# Designing an antibody Fv against a rhodanese domain

The target is a rhodanese domain-containing protein from Neocallimastigaceae.

Target sequence: MGNLISGISNDDRISCEEYNEILKSNKPHVLIDVRPKGAFQAGALENAINIPKADLVDNVERIQDLLKKKAEEVNENEVPLYLICRSGITSSLSIPILKKQGIISKDVKGGLLEWKSKINPQFPI

Starting Fv, numbered sequentially along each chain: VH: EVKLQESGPSLVKPSQTLSLTCSVTGDSVTSGAWSWIRQFPGNRLEYMGFVYHDGETYYNPSLKSRISITRDTSKNQYYLDLNSVTTEDTAVYYCANRRSSYWGQGTTVTVSS VL: DIELTQSPATLSVTPGNSVSISCRASQSLRRINGLNQLFWYQQKSHESPRLLIKYASTLESGIPSRFSGSGSGTDFTLSINSVETEDLAVYFCQQSVDLNRTFGGGTKLEIK

Structure prediction before any mutation:
């Protein structure tokens, strides 16, 4: 049983290794980095769009448009939304925020710290 | 408390650019999203566009390339520029936060020769 | 563009009676989890609009409980129970399901 009492289940999260395979396989998706602007400018994944957690609700229509456009580009009904932050805490808290607004998402467990540790030691974080 | 206040000219001639300022207190224009909305004679309301926390914008397609929304983060202000105005642009212009929970008082702009 | 059609255009009511205002959308305003992106505003003469109802049915803080919203998908209703003289205003619905937000044409409430 992988269900968490905190309202987030393991089904809502992917590992850095799983996300790296998504990138290597060119699977269509949208990635949102929910860190503050300053942290994002200091170093971020190339395909990420920066929308800090505090700004997510104000950007709901924009997020919906990004997902729709990506799905249209690849002739799919939908594409997944992934969230990332520094350690996985802020991104995990962002999942229920977006769900209350009607947007389904998953986050990258362990965030950019684990990305640096396991995937890219040269990542500037 | 968040407060918004519009300022700018009340009369603009056709073919000129309408330029308005929204001054924001109680919140930062670098957080959230900020909009311009106008109300025509006869009460019809129209969203004109938004500027987001990161400076990205969205513009109503009906305004196409005539509209620009910019900001000055050091003054905590954001701006509307509407080019090539006609009498059809005569309206009350409001600034508001994206959730429309805070509105300015509005400023009447008449486009007339 | 998502069109919002309000009816009636004008209402006249005696204080103490109840009214309903309709808003019909040209396409569904409902997100995947069932949340309807429909909002109601009140505008009194010489004032900016005031948010009354969020997400079709959630009352904004500080709004009297005689206001309520209902509906889902494409058909929505604003109800005012026991209308008061201060309710004289124009009422607008508004959708936020996509970036191109639109308003209904408004309903003028007149008090007898």

Every structure and binding outcome described here is a computed prediction, not a measurement.

## Around target R62

Trial 1 combines heavy-chain D54→E with light-chain L35→I. D54 forms a salt bridge with target R62, while L35 only grazes target K100 and Q101. Predicted affinity is much lower than for the starting design, which remains the incumbent. No reliable binding pose emerges. Glutamate keeps the charge but reaches farther, which may spoil the pairing with R62, although the light-chain substitution could also be responsible.

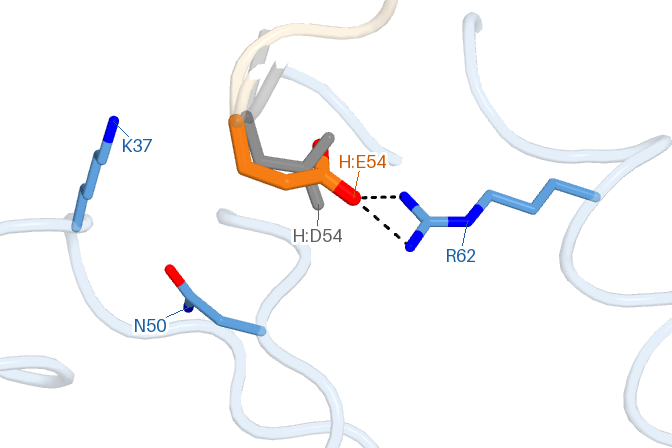
Heavy-chain D54→E near target K37, N50 and R62, with the old side chain in gray, the new one in orange and target residues in blue. Each close-up shows one of several predicted models, with close polar atoms joined by dashes; the text counts only contacts that most of the models share.

Trial 2 makes heavy-chain V29→I, light-chain N36→D and light-chain L99→F. Only L99 has steady contacts, lying against target E61, R62 and D65. The set is expected to reduce affinity sharply and is dropped. The complex cannot be modelled with confidence. A rigid ring may fit this helical surface less well than leucine, but the other substitutions could also disturb their loops.

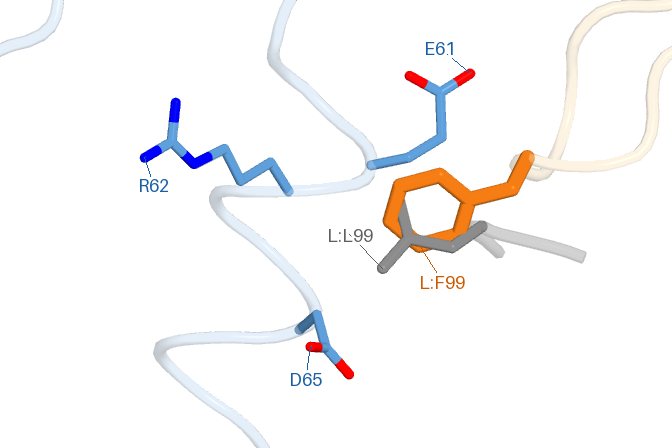
Light-chain L99→F beside target E61, R62 and D65.

Trial 3 pairs heavy-chain Y52→S with heavy-chain R98→H. Y52 rests on target N59 and R62. R98 hydrogen-bonds to the backbone of target V57 and D58 and forms salt bridges with D58 and E61. Predicted affinity falls steeply, so the incumbent stays. The pose is uncertain. Serine gives up the aromatic surface, and histidine is shorter than arginine and mostly uncharged, but their effects cannot be separated.

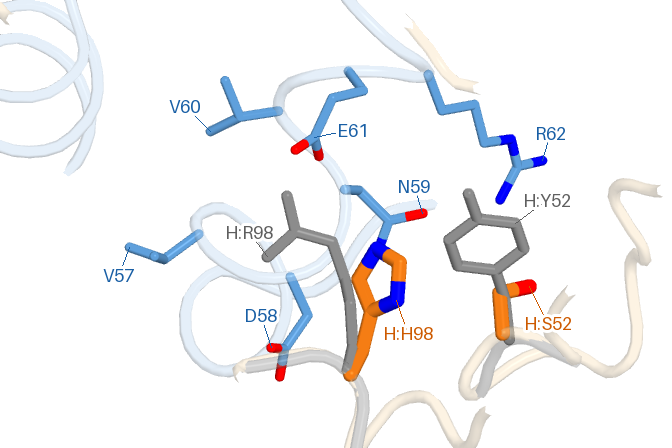
Heavy-chain R98→H and Y52→S, overlaid on the incumbent's pose, with target residues V57 through R62.

Trial 4 introduces heavy-chain S101→A and light-chain L99→I. S101 has no steady target contact, and L99 lies against target E61, R62 and D65. This pair is expected to enhance affinity, and the variant becomes the incumbent. I99 touches the same residues and A101 stays out of contact, so the contacts do not explain the gain. Isoleucine's branched shape may fit the helix better, or alanine may favor a useful CDR-H3 conformation.

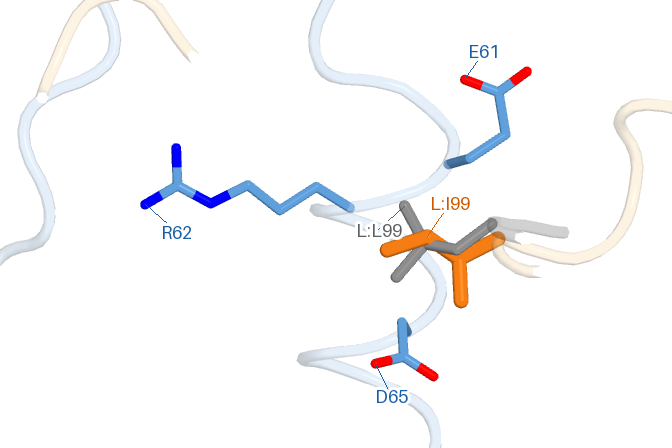
Light-chain L99→I beside target E61, R62 and D65.

## Around target D55 and D58

Trial 5 tests heavy-chain G32→K with light-chain V97→S. G32 hydrogen-bonds through its backbone to target D55, and V97 brushes target Q64. Predicted affinity is far lower, and neither substitution is kept. No dependable pose is found. Lysine would seem to suit an acidic patch, but a backbone bond requires close approach, which an added side chain may obstruct.

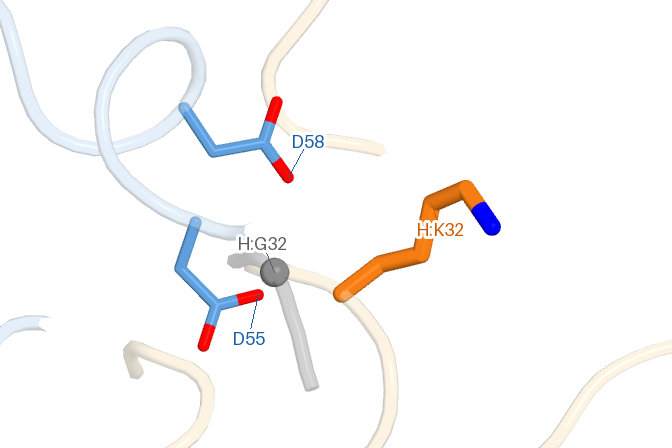
Heavy-chain G32→K near target D55 and D58.

Trial 6 makes heavy-chain H53→N and R98→G. H53 hydrogen-bonds to target N59 and the backbone of N50, and packs against I51, P52 and D55. In the incumbent, R98 lies against target D58, bonds to its backbone and pairs with E61. Predicted affinity is much higher, and both substitutions enter the incumbent.

Heavy-chain N53 preserves the hydrogen bonds and the contact with target D55, while giving up I51 and P52. Heavy-chain G98 only skims target D58, and light-chain R31 gains packing against target Q64. Smaller residues may let the Fv settle more closely, though neither can be credited alone. Since the arginine is dispensable here, its loss may not fully explain trial 3, where histidine's shape or the missing tyrosine could matter. A salt bridge in a model need not be a net benefit.

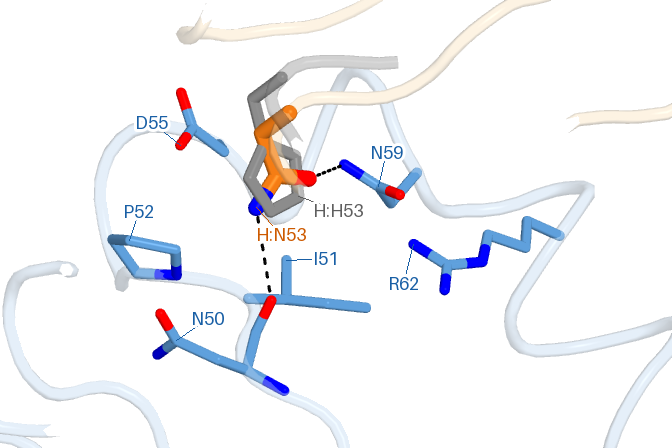
Heavy-chain H53→N among target N50, I51, P52, D55, N59 and R62.

## CDR-L1 beside target Q64 and Q101

Trial 7 combines heavy-chain A33→H with light-chain R31→H. A33 lightly touches target D58. R31 hydrogen-bonds to target Q64 and the backbone of Q101, and lies against Q64 and G102. The pair is expected to reduce affinity greatly and is discarded. The pose is unreliable. Histidine may be too short to span arginine's contacts, and too bulky in place of alanine.

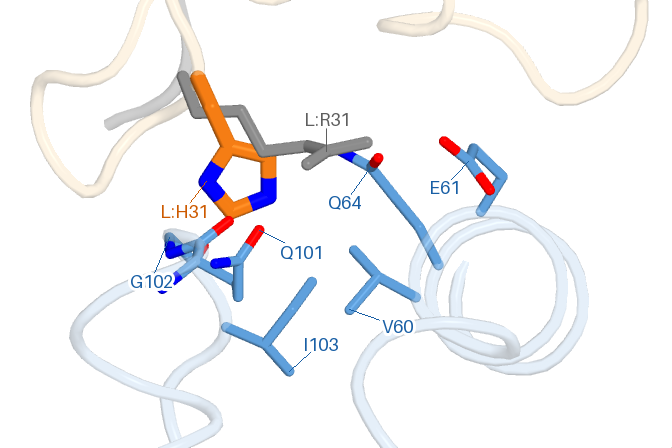
Light-chain R31→H, overlaid on the incumbent's pose, near target E61, Q64, Q101 and G102.

Trial 8 pairs heavy-chain E56→Y with light-chain R31→E. E56 rests against target R62, while R31 links target Q64 to Q101 and G102. Predicted affinity drops far below the incumbent's, and the variant is set aside.

Heavy-chain Y56 still packs on target R62. Light-chain E31 retains target Q64 and G102 but loses the Q101 backbone bond, and heavy-chain N53 loses its bond to target N50. Contacts appear elsewhere: heavy-chain S31 with target D55, light-chain L35 with Q101 and light-chain S96 with E61. These apparently do not compensate. Glutamate cannot donate a hydrogen bond to a backbone carbonyl as arginine can, and it may be repelled by target E61.

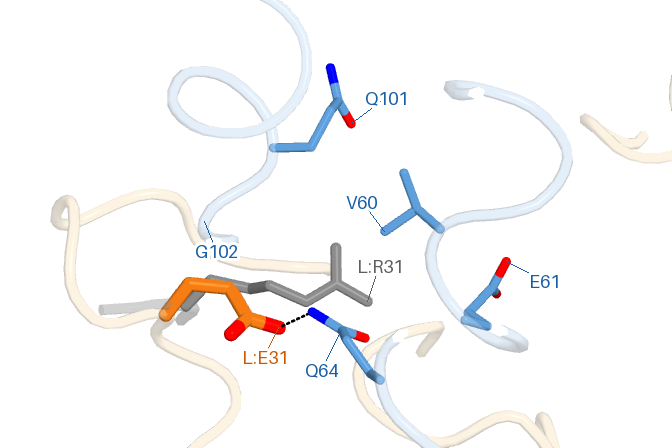
Light-chain R31→E near target E61, Q64, Q101 and G102.

## CDR-H1 beside target D55

Trial 9 makes heavy-chain G32→R, light-chain L35→M and light-chain S96→T. G32 supplies the backbone bond to target D55, L35 grazes target K100 and Q101, and S96 grazes target E61. Predicted affinity is much lower, leaving the incumbent in place. No trustworthy pose results. As with lysine, a favorable charge may not make up for crowding, though the light-chain substitutions cloud that inference.

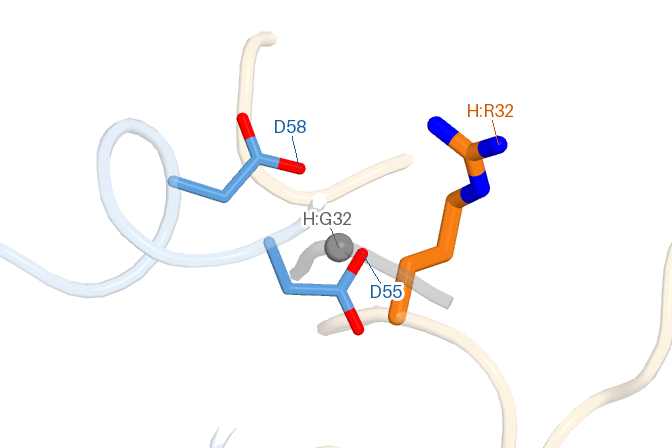
Heavy-chain G32→R near target D55 and D58.

Trial 10 tests heavy-chain G32→Y with light-chain I99→F, replacing the glycine bonded to target D55 and the isoleucine against target E61, R62 and D65. A large reduction in affinity is expected, and both are rejected. The model finds no convincing placement. Each substitution puts a ring where a smaller residue meets the target, so either could hold the surfaces apart.

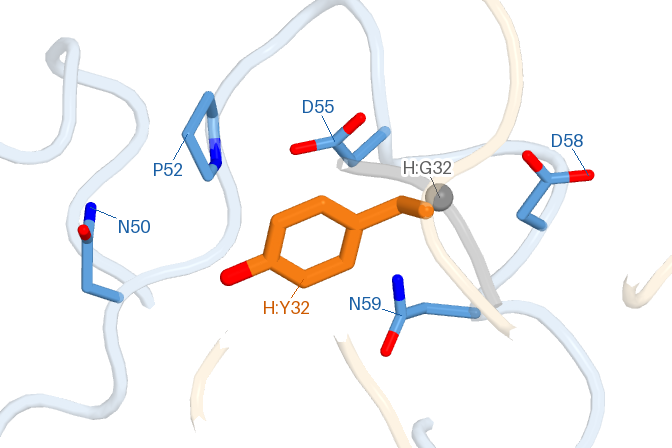
Heavy-chain G32→Y, overlaid on the incumbent's pose, near target P52, D55, D58 and N59.

Trial 11 combines heavy-chain G32→S and N53→R. Both original residues touch target D55, and N53 also hydrogen-bonds to target N59 and the N50 backbone. Predicted affinity is far lower, so the incumbent is unchanged.

Heavy-chain R53 packs against target D55 and forms a salt bridge with it, and heavy-chain R99 gains a bond to the target V57 backbone. However, the bonds to N50 and N59 disappear, and heavy-chain S32 makes no steady contact. The new ion pair seems a poor trade for well-placed hydrogen bonds. Even serine may be too large at position 32, or the loop may need a backbone conformation that favors glycine.

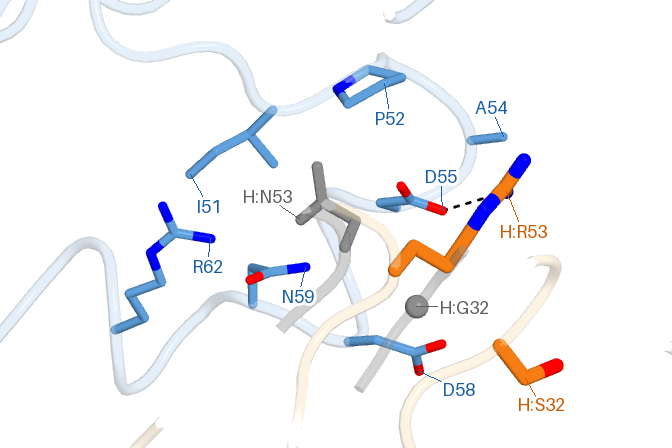
Heavy-chain N53→R and G32→S near target P52, D55, D58, N59 and R62.

## The target helix and its neighboring patches

Trial 12 introduces heavy-chain E56→D, light-chain N36→S and light-chain Y55→L. E56 lies against target R62, N36 has no steady contact, and Y55 hydrogen-bonds to target Q101. The combination is expected to enhance affinity and becomes the incumbent.

Heavy-chain D56 keeps the packing and adds a salt bridge with target R62, while light-chain R31 gains one with target E61. Light-chain S36 and L55 make no steady contact, so the tyrosine's bond is expendable in this setting. The shorter acid plausibly positions its charge better, although no variant isolates that effect.

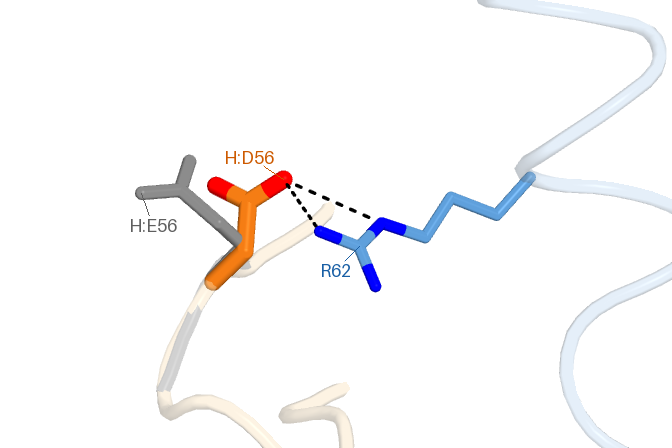
Heavy-chain E56→D beside target R62.

Trial 13 pairs heavy-chain R99→Y with light-chain I32→L. R99 forms a salt bridge with target D58, and I32 just reaches target G102. Predicted affinity falls a long way, and the pair is not retained.

Heavy-chain Y99 packs against target V57 but cannot replace the charge, and light-chain L32 only brushes target G102 and I104. Light-chain R31 loses its salt bridge to target E61 and its hydrogen bond to Q64. Heavy-chain S31 and light-chain S96 pick up bonds to target D55 and E61, respectively, as in trial 8. The likely cost is weaker charge pairing along the acidic helix.

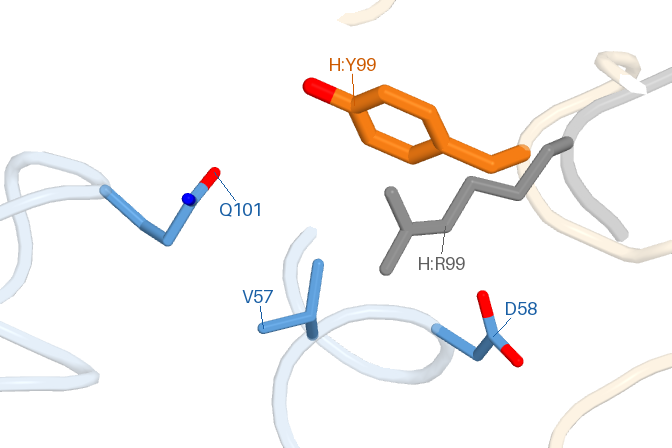
Heavy-chain R99→Y near target V57, D58 and Q101.

Trial 14 makes heavy-chain G32→I and light-chain R31→Y. G32 bonds to target D55, while R31 now engages target E61, Q64, Q101 and G102. These substitutions are expected to reduce affinity severely and are dropped. The pose is indeterminate. Isoleucine may crowd the approach to D55, and tyrosine lacks arginine's charge and multiple hydrogen-bond donors.

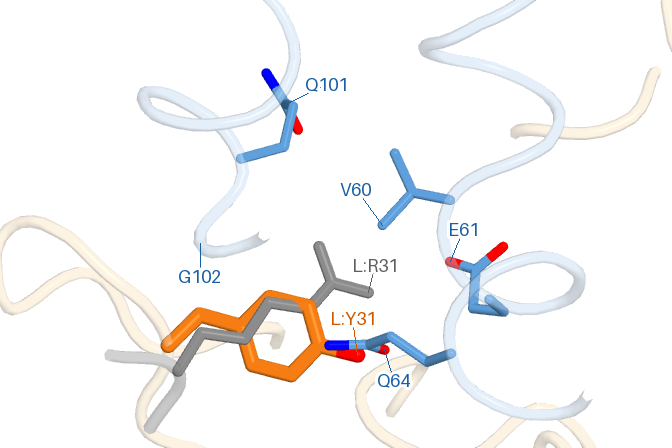
Light-chain R31→Y, overlaid on the incumbent's pose, near target E61, Q64, Q101 and G102.

Trial 15 tests heavy-chain G32→M with light-chain N33→D. G32 holds its bond to target D55, and N33 hydrogen-bonds to the target K100 backbone and rests on G102. The incumbent stands, because predicted affinity is much lower. No reliable complex emerges. Aspartate lacks asparagine's amide donor, which may matter against a backbone, but the replacement of glycine could account for the result by itself.

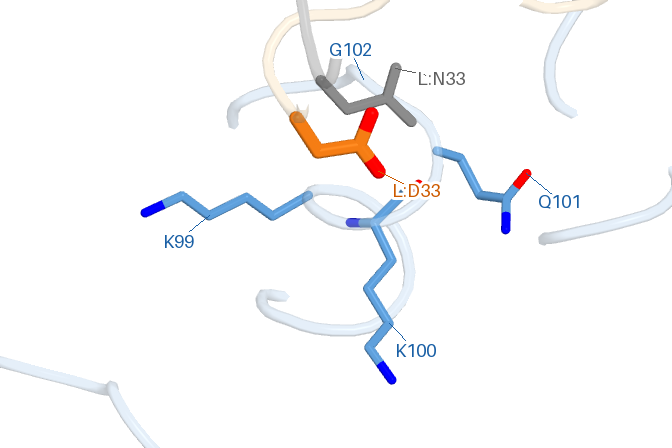
Light-chain N33→D near target K99, K100, Q101 and G102.

Trial 16 combines heavy-chain G32→F, heavy-chain N53→D and light-chain I99→F. G32 and N53 meet target D55, N53 also bonds to target N50 and N59, and I99 lies against target E61, R62 and D65. Predicted affinity is again far lower, and the variant is discarded. Its pose is uncertain. The rings may cause crowding, while aspartate removes a donor and puts a negative charge beside D55.

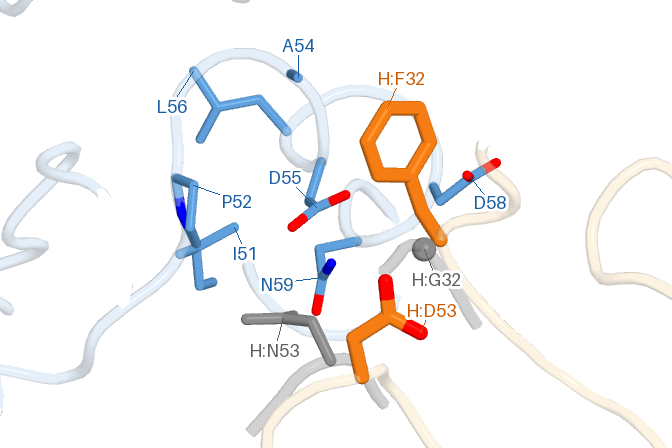
Heavy-chain G32→F and N53→D, overlaid on the incumbent's pose, near target P52, D55, D58 and N59.

## The interface as a whole

The best design is the incumbent from trial 12. It carries heavy-chain H53→N, E56→D, R98→G and S101→A, with light-chain N36→S, Y55→L and L99→I. Its interface is modelled confidently, and its predicted affinity is much higher than at the start.

Final Fv: VH: EVKLQESGPSLVKPSQTLSLTCSVTGDSVTSGAWSWIRQFPGNRLEYMGFVYNDGDTYYNPSLKSRISITRDTSKNQYYLDLNSVTTEDTAVYYCANGRSAYWGQGTTVTVSS VL: DIELTQSPATLSVTPGNSVSISCRASQSLRRINGLSQLFWYQQKSHESPRLLIKLASTLESGIPSRFSGSGSGTDFTLSINSVETEDLAVYFCQQSVDINRTFGGGTKLEIK

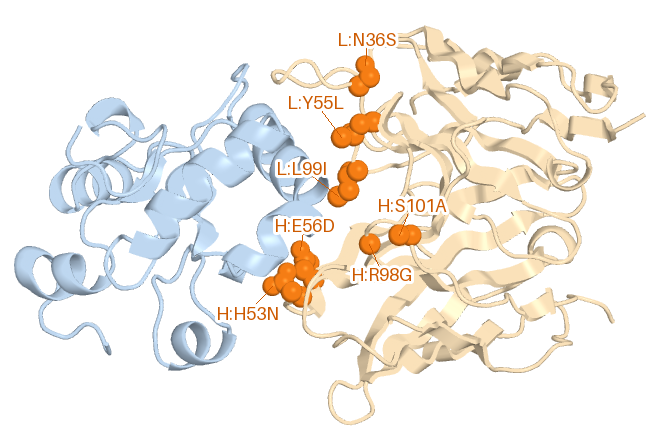
The final complex, with the target in pale blue, the binder in pale orange and side chains that differ from the start as orange spheres.

Because substitutions always came in groups, preferences at single positions are inferences. The predictions favor charge matching along the target helix. Target R62 takes short acids at heavy-chain 54 and 56, with heavy-chain Y52 packed against it. Target D58 pairs with heavy-chain R99, and target E61 with light-chain R31 and R101.

On one flank, the predictions favor glycine at heavy-chain 32 against target D55, and a compact amide at heavy-chain 53 for target N50 and N59. On the other, they favor light-chain R31 and N33, whose hydrogen-bond donors can meet the backbone of target Q101 and K100. Along the helix, a branched aliphatic residue suits light-chain 99, and heavy-chain 98 can be as small as glycine.

The predictions argue against any side chain at heavy-chain 32, phenylalanine at light-chain 99, charged replacements for heavy-chain N53 or light-chain N33, and removal of light-chain R31 or heavy-chain R99. Overall, they favor a close fit with well-placed charges and hydrogen bonds over added bulk.